The target is the UPF0311 protein E6G85_21560 from Alphaproteobacteria: MAVRPRAAQCGPTETMNQVRKTASSDTPMPEIKTEFLFTLALELEVSNLGNMPYGTRRVGRFVAGSFDGPKVKGMVLPGGACWMLLRSDDVLEIEARITLETDDKQQIHMSWKAFRHGPKEVIDRLNRSEIVDAETYYFRATPYFETSSGKYSWMNRICSIATGSRTAGKRTFDVFQVL

The starting binder is a nanobody: EVQLLESGGGLVQAGDSLRLSCAASGRTSGIQVMGWFRQAPGKEREFVAAIKWEYGPTYYADSVKGRFTISRDNAKNTVYLQMNSLKPEDTAIYYCAAAEIYTENIERLAKRMAYWGQGTQVTVSS

Predicted complex (target, then binder):
């Protein structure tokens, strides 16, 4: 149940009330802990295939990229792409696949699914290529990794999450390992 | 096939204004970007301005920012370049261009221009 917050019974309203929930405060709520992995920066060229019965299809080809983090860094190899579907409810669904090459020449496949949405006025500014504070909209991804590298084999066994943003002509993802 | 036809060039004095037009015809439904480039004698063609067809973001070279304005009329498949405060350095052949592939990187966008007009001469005298 990946994204559904199933709090025990008294949820967030208990924190604002201070009101009688002493029994439910005896056990701390589990938290998901994360550690920063790397920042991924991507340049893409976009083809707009137009309106399908189920939304507007765009395809982005990644033409350049790099990633930089404390445990792993390098460049993005050519040939990766993303498939974007703009739904009728204005959610942008994204599926993507790239190959990473580390600075010590190991190869890691990375794939992700993402959603981008937000208030209409904010999304309109993004569509106009304005710089928009990433805190004002939702752009989140769930990356997966695979590699035959011995040094980076730990990446085959982790779940990850990422936050996306746009910076001057680039798509940026800050990627975190779930601990 | 897409065809681009420029008009509005001419001879003007420094400080004057001109408005260029570029009408697109043919199979235009795939065009994502239209723009203007210029080439002075003995120089390479350089980017001037572009407008994304959908949503309308505009892009300008630093040398023309604040003086030139690109706009569009979607019903006529036409883009315009309003050129104010013209200088002798603006003398060039101005080319309309269009792309079916969009990128936010100006240098890559210039390389993706697939259709070009024949050009219209703008001459700015002292």
């Amino acid at each position: 149940m990946a994204v559904r917050p199933r709090a025990a019974q008294c949820g967030p309203t208990e924190t604002m009330n201070q009101v009688r929930k002493t029994a439910s405060s005896d056990t701390p709520m589990p938290e998901i802990k994360t550690e920063f992995l790397f920042t991924l920066a991507l340049e893409l060229e976009v083809s707009n295939l137009g309106n399908m019965p189920y939304g507007t299809r765009r395809v982005g080809r990644f033409v350049a990229g790099s990633f930089d983090g404390p445990k792993v860094k390098g460049m993005v190899l050519p040939g990766g792409a993303c498939w974007m579907l703009l739904r009728s409810d204005d959610v942008l669904e994204i599926e993507a696949r790239i190959t990473l090459e580390t600075d010590d020449k190991q190869q890691i496949h990375m794939s992700w699914k993402a959603f981008r949405h937000g208030p209409k006025e904010v999304i309109d500014r993004l569509n106009r290529s304005e710089i928009v504070d990433a805190e004002t909209y939702y752009f989140r991804a769930t990356p997966y990794f695979e590699t035959s590298s011995g040094k980076y084999s730990w990446m085959n066994r982790i779940c990850s999450i990422a936050t996306g943003s746009r910076t001057a002509g680039k798509r940026t993802f800050d990627v975190f390992q779930v601990l | 096939e897409v065809q681009l036809l420029e008009s509005g060039g001419g001879l003007v004095q420094a400080g004057d204004s001109l408005r260029l037009s570029c009408a697109a015809s043919g199979r235009t439904s795939g065009i994502q970007v239209m723009g203007w480039f210029r080439q002075a004698p003995g120089k390479e063609r350089e980017f001037v301005a572009a407008i994304k067809w959908e949503y309308g973001p505009t892009y300008y070279a630093d040398s023309v920012k604040g003086r030139f304005t690109i706009s569009r009329d979607n019903a006529k498949n036409t883009v315009y370049l309003q050129m104010n405060s013209l200088k002798p350095e603006d003398t060039a052949i101005y080319y309309c261009a269009a792309a079916e592939i969009y990128t936010e990187n100006i240098e890559r966008l210039a390389k993706r221009m697939a259709y070009w007009g024949q050009g219209t001469q703008v001459t700015v005298s002292s």

Numbering runs sequentially along each chain, without an antibody scheme. The site includes a target strand from E43 to N48, nearby R58, V63 and R166, and the stretch N127 to S129. The nanobody meets it mainly with CDR3, helped by CDR1 and CDR2. All structures and mutation effects here come from computation, and none is measured. Each candidate is compared with the template, the best design so far.

## Candidate 1: positions 102 and 104

CDR3 gets Y to F at position 102 and E to Q at position 104. Y102 makes a backbone hydrogen bond with target V46, while E104 forms a salt bridge with R166, hydrogen-bonds to S129 and touches G169. The predicted outcome is a far looser binder. No reliable pose emerges, and either the lost hydroxyl or the lost charge could be responsible.

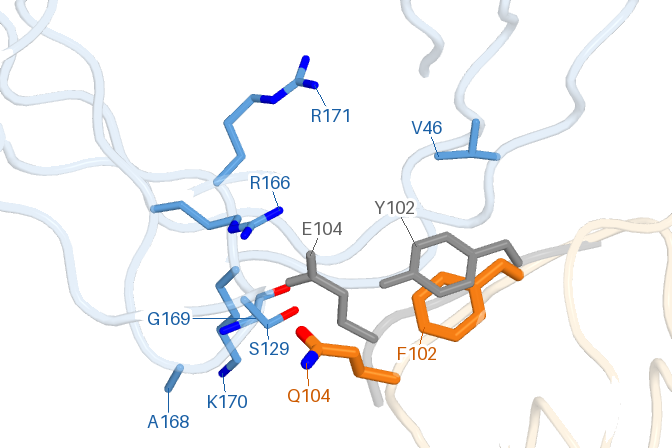
Y102F and E104Q near target V46, S129 and R166, with old side chains gray, new ones orange and target residues blue. These views use one predicted model apiece and draw its polar contacts as dashes; the description keeps to bonds found in a majority of the models.

## Candidate 2: position 113

Next is M to F at position 113, a CDR3 residue with no lasting target contact. Think of it as a predicted upgrade to binding, which becomes the template. F113 makes no lasting contact either, so the ring may help indirectly by supporting the loop.

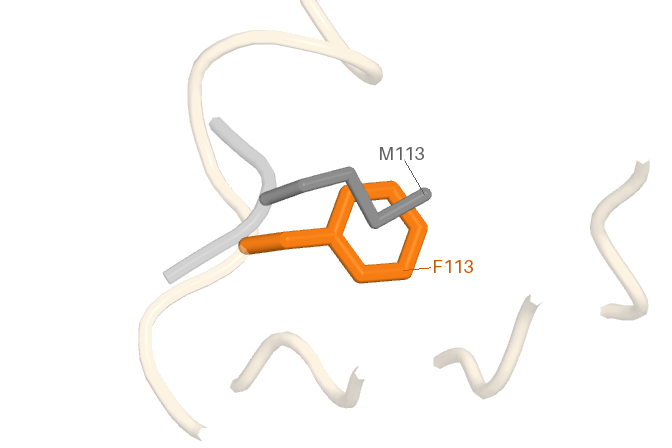
M113F, with no target residue close enough to draw.

## Candidate 3: position 112

The mutation is R to K at position 112, where arginine pairs with target E45 near the like-charged R61. Predicted binding goes up, and K112 joins the template. Lysine keeps the salt bridge and rests against E45. Its smaller tip may fit better beside R61.

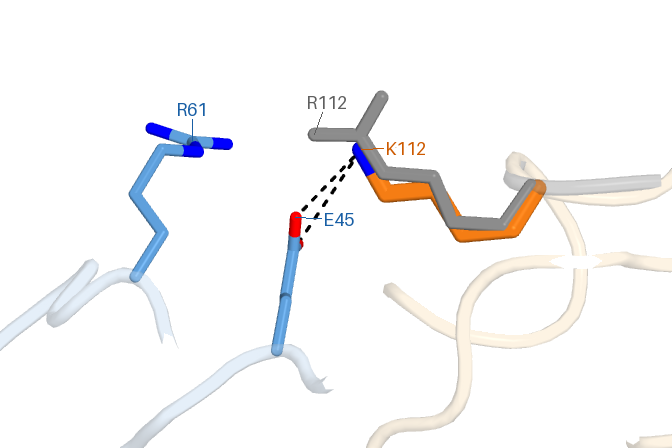
R112K with target E45 and R61.

## Candidate 4: position 102

Y to T at position 102 shrinks the residue whose backbone bonds to target V46. The binder is predicted to be looser. That bond survives, but binder P57 loses contact with S129, hinting that the ring helps organize its surroundings.

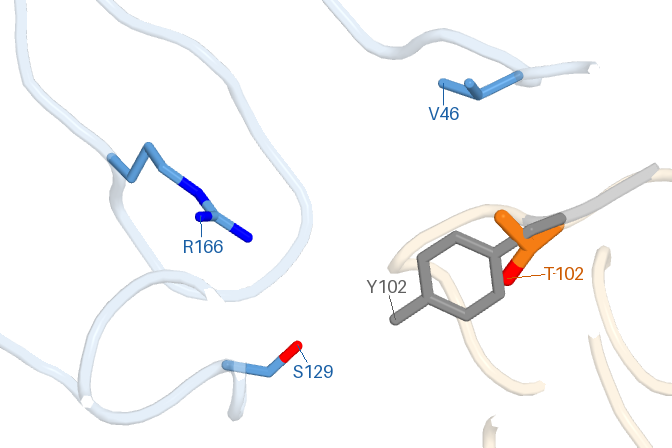
Y102T with target V46, S129 and R166.

## Candidate 5: positions 30 and 55

G to D at position 30 in CDR1 comes with Y to F at position 55 in CDR2. G30 has no regular contact, while Y55 lies against target N127 and R128. The pair amounts to a modelled downgrade. D30 grazes N48 and F55 retains only N127, but their effects cannot be separated.

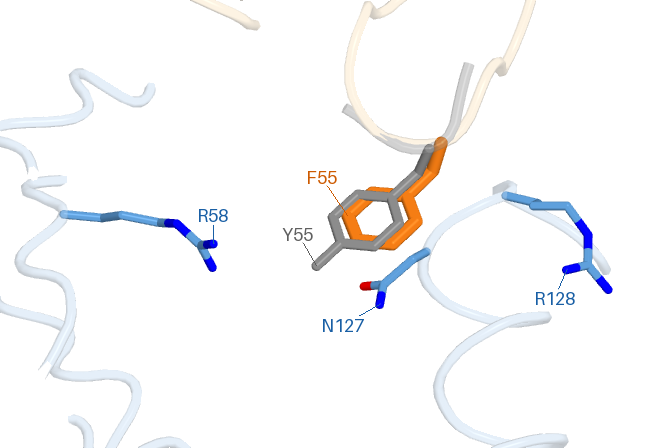
Y55F with target R58, N127 and R128.

## Candidate 6: position 104

E to K at position 104 reverses the charge facing target R166, beside S129 and G169. Expected binding drops sharply. There is no dependable pose, plausibly because a salt bridge has become a repulsion.

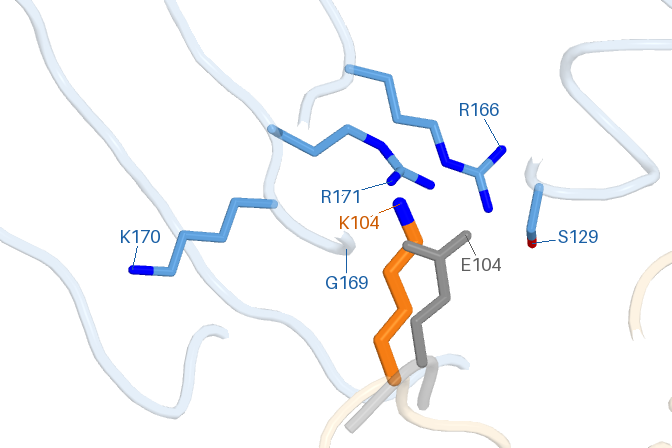
E104K laid onto the template's pose, near target S129, R166 and G169.

## Candidate 7: position 102

Y to K at position 102 puts a flexible, charged side chain on the backbone that bonds to target V46. The prediction is a much looser binder. It finds no convincing pose; losing the ring and adding positive charge near R166 may both hurt.

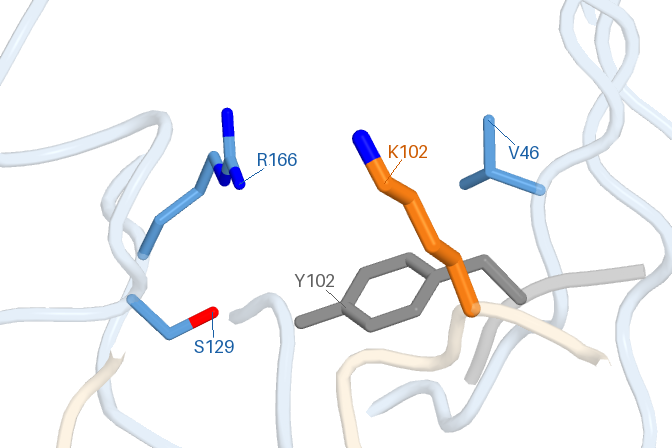
Y102K with target V46, S129 and R166.

## Candidate 8: positions 52 and 112

This candidate combines K to N at position 52 with K to D at position 112. K52 in CDR2 has no stable contact, while K112 pairs with target E45. Consider it a large predicted downgrade. The pose is uncertain. Aspartate should repel E45, though N52 may contribute too.

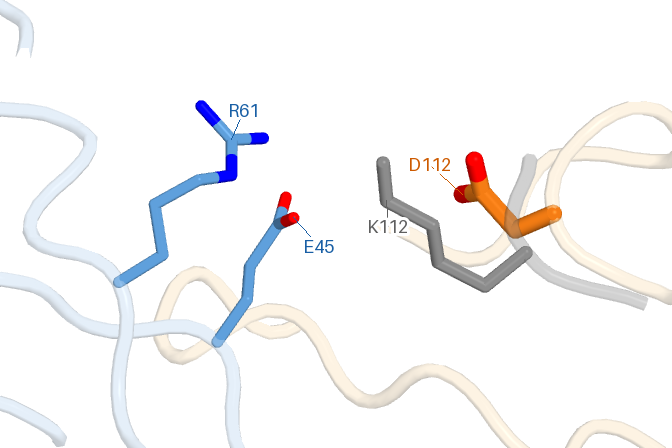
K112D laid onto the template's pose, near target E45 and R61.

## Candidate 9: position 104

E to R at position 104 replaces the acid that engages target R166 and S129. Computed binding falls steeply. As with lysine, no clear pose results, suggesting that this spot rejects positive charge.

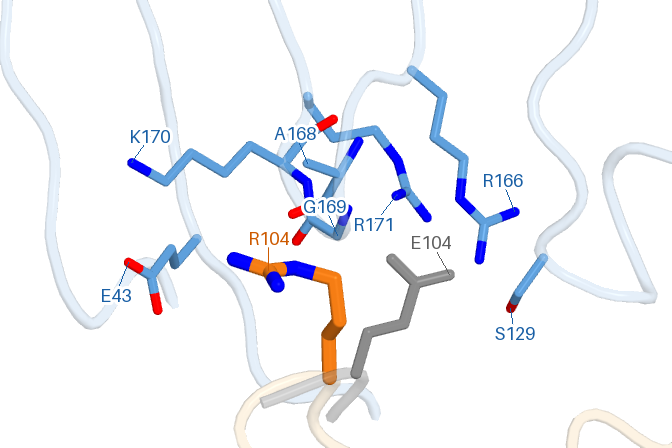
E104R laid onto the template's pose, near target S129, R166 and G169.

## Candidate 10: positions 55 and 108

Y to N at position 55 accompanies R to Y at position 108. Y55 touches target N127 and R128; R108 in CDR3 forms a salt bridge with E43 and leans on V63. The binder is expected to be far looser. No trustworthy pose remains, and losing either the ring or the salt bridge could explain that.

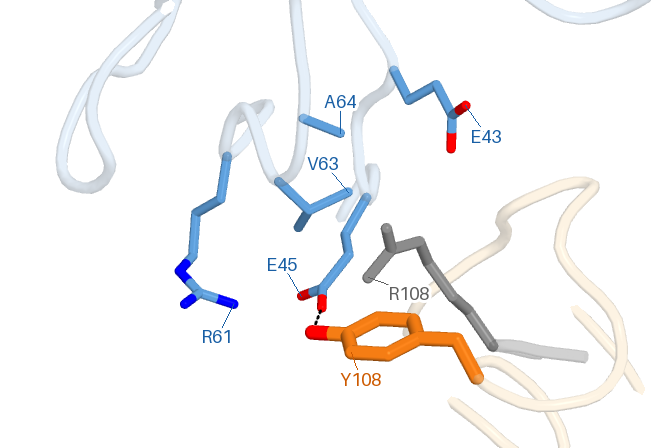
R108Y with target E43 and V63.

## Candidate 11: positions 32 and 106

Here are Q to W at position 32 and I to Q at position 106. Q32 in CDR1 hydrogen-bonds to target V46's backbone and touches N48; I106 in CDR3 has no persistent contact. Think of the pair as a predicted upgrade, with both entering the template.

W32 spreads across V46, N48 and R58, while Q106 still has no steady partner. CDR2's contacts also shift: K52 hydrogen-bonds to N127's backbone, Y55 hydrogen-bonds to R58, and T58 meets R128, as P57 loses its packing on R128 and S129. The broad tryptophan ring is a plausible cause, but neither mutation is tested alone.

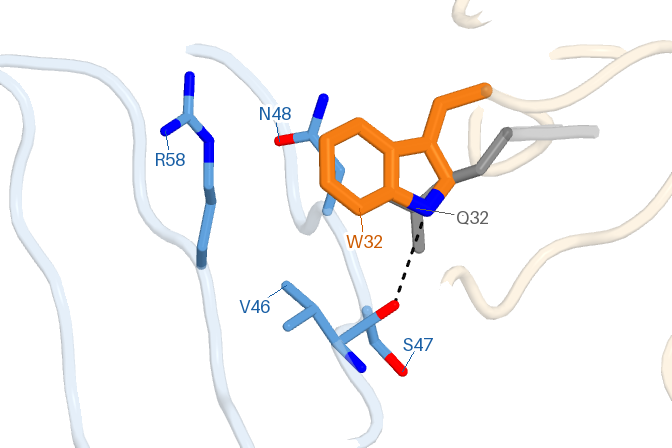
Q32W with target V46, N48 and R58.

## Candidate 12: position 56

G to A at position 56 adds a methyl group where CDR2 brushes target R128. Predicted binding goes down substantially. A56 has no steady contact, and the new K52, Y55 and T58 interactions vanish, although binder E54 gains a salt bridge with target R58 and P57 regains R128. The loop may need glycine's backbone freedom.

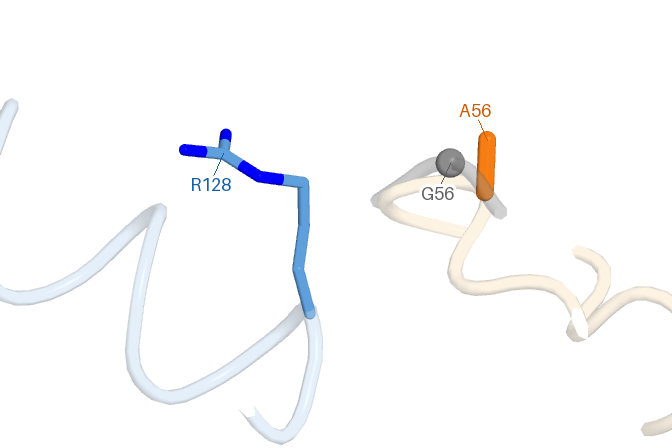
G56A with target R128.

## Candidate 13: positions 55 and 57

Y to F at position 55 is paired with P to D at position 57. Y55 hydrogen-bonds to target R58 and touches N127, while P57 skims R128. The modelled result is a much looser binder. No firm pose appears, perhaps through losing the hydroxyl, proline's rigidity, or both.

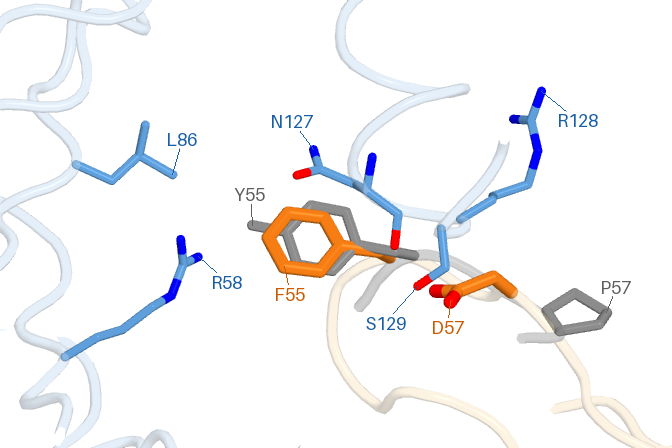
Y55F and P57D with target R58, N127, R128 and S129.

## Candidate 14: position 52

K to R at position 52 enlarges the group that hydrogen-bonds to target N127's backbone. Read it as a major predicted downgrade. The bond persists, but binder T58 loses its packing on R128 and E104 its packing on S129. Arginine's bulk may nudge these neighbors away.

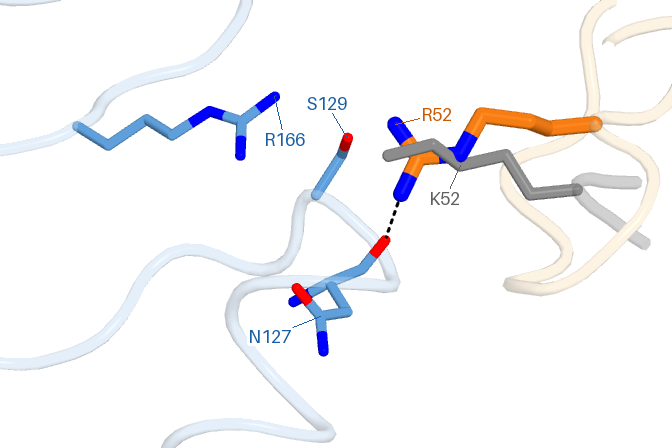
K52R with target N127, S129 and R166.

## Candidate 15: position 101

I to M at position 101 changes a CDR3 residue resting on target E45. Expected binding declines sharply. M101 still touches E45, but E104 no longer packs against S129. Branched isoleucine may hold the loop better than a flexible chain.

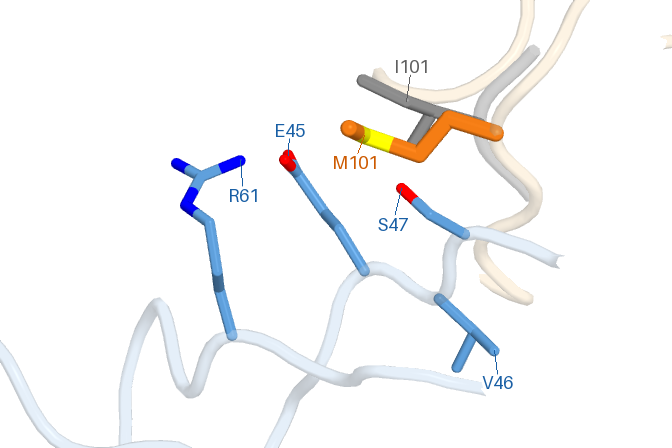
I101M with target E45, V46 and S47.

## Candidate 16: position 57

P to Y at position 57 replaces a light touch on target R128 with a large aromatic residue. The binder is predicted to be far looser. Y57 reaches R128 and S129, K52 bonds to S129 and Y55 meets R128, yet T58 and E104 lose their packing on R128 and S129, respectively. Proline's control of loop shape may outweigh added contact.

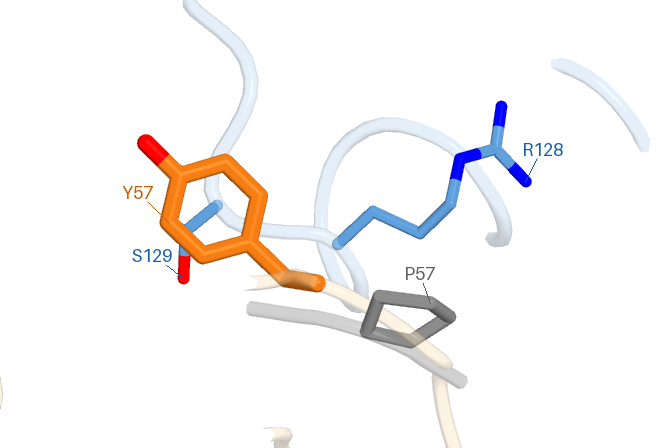
P57Y with target R128 and S129.

## Candidate 17: position 113

F to M at position 113 restores the original residue where phenylalanine has no regular target contact. Think of it as a large computed downgrade. M113 has none either, but E104 loses its packing on S129, consistent with an indirect role for the ring.

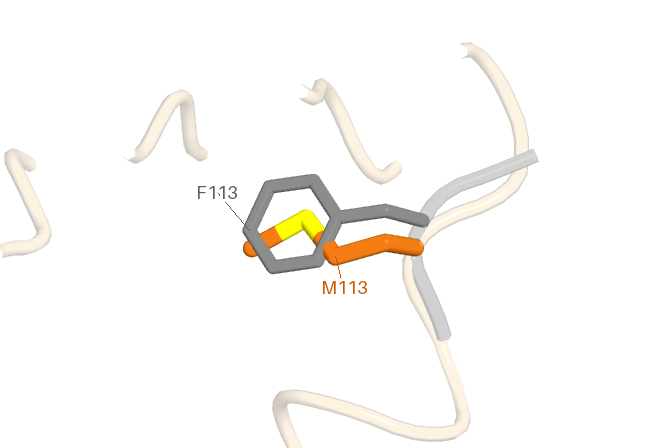
F113M, with no target residue near enough to show.

## Candidate 18: position 101

I to R at position 101 brings positive charge to the residue lying against target E45. Predicted binding drops steeply. Despite the nearby acid, no credible pose forms. As with methionine, a long, flexible chain seems a poor substitute for isoleucine.

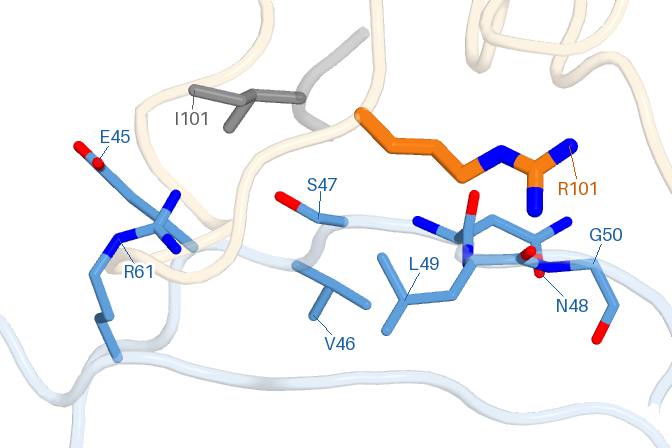
I101R laid onto the template's pose, near target E45, V46 and R61.

## What this target wants

The best design is candidate 11: EVQLLESGGGLVQAGDSLRLSCAASGRTSGIWVMGWFRQAPGKEREFVAAIKWEYGPTYYADSVKGRFTISRDNAKNTVYLQMNSLKPEDTAIYYCAAAEIYTENQERLAKKFAYWGQGTQVTVSS

It carries W32, Q106, K112 and F113. Its predicted binding is far better than the starting nanobody's, with moderate confidence in the interface.

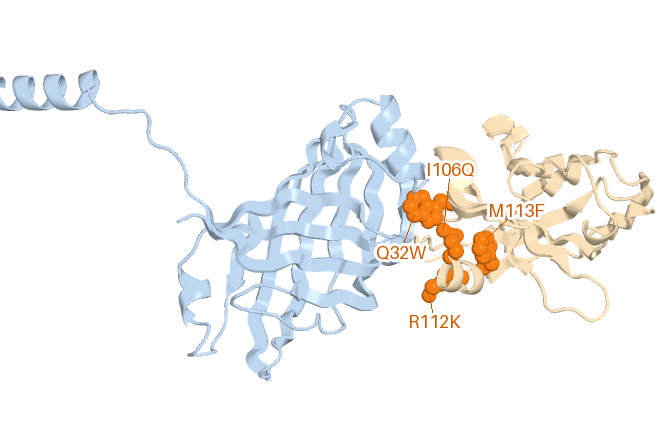
The final complex, with target pale blue, binder pale orange and side chains that differ from the start as orange spheres.

The predictions favor a CDR3 that follows the target strand, with Y102 and T103 hydrogen-bonding to the backbones of V46 and L44. Tyrosine suits position 102, where it also bonds to S129, and branched isoleucine suits 101. Charges should complement the target: E104 against R166, K112 against E45 and, on less direct evidence, R108 against E43.

Around that core, they favor phenylalanine at 113 and, as a pair, W32 over the strand with Q106. CDR2 fares best unchanged, with K52 and Y55 bonding to target N127 and R58, T58 resting on R128, and G56 and P57 probably shaping the loop. They argue against positive charge at 102 or 104, long flexible chains at 101, and extra bulk at 52, 56 or 57.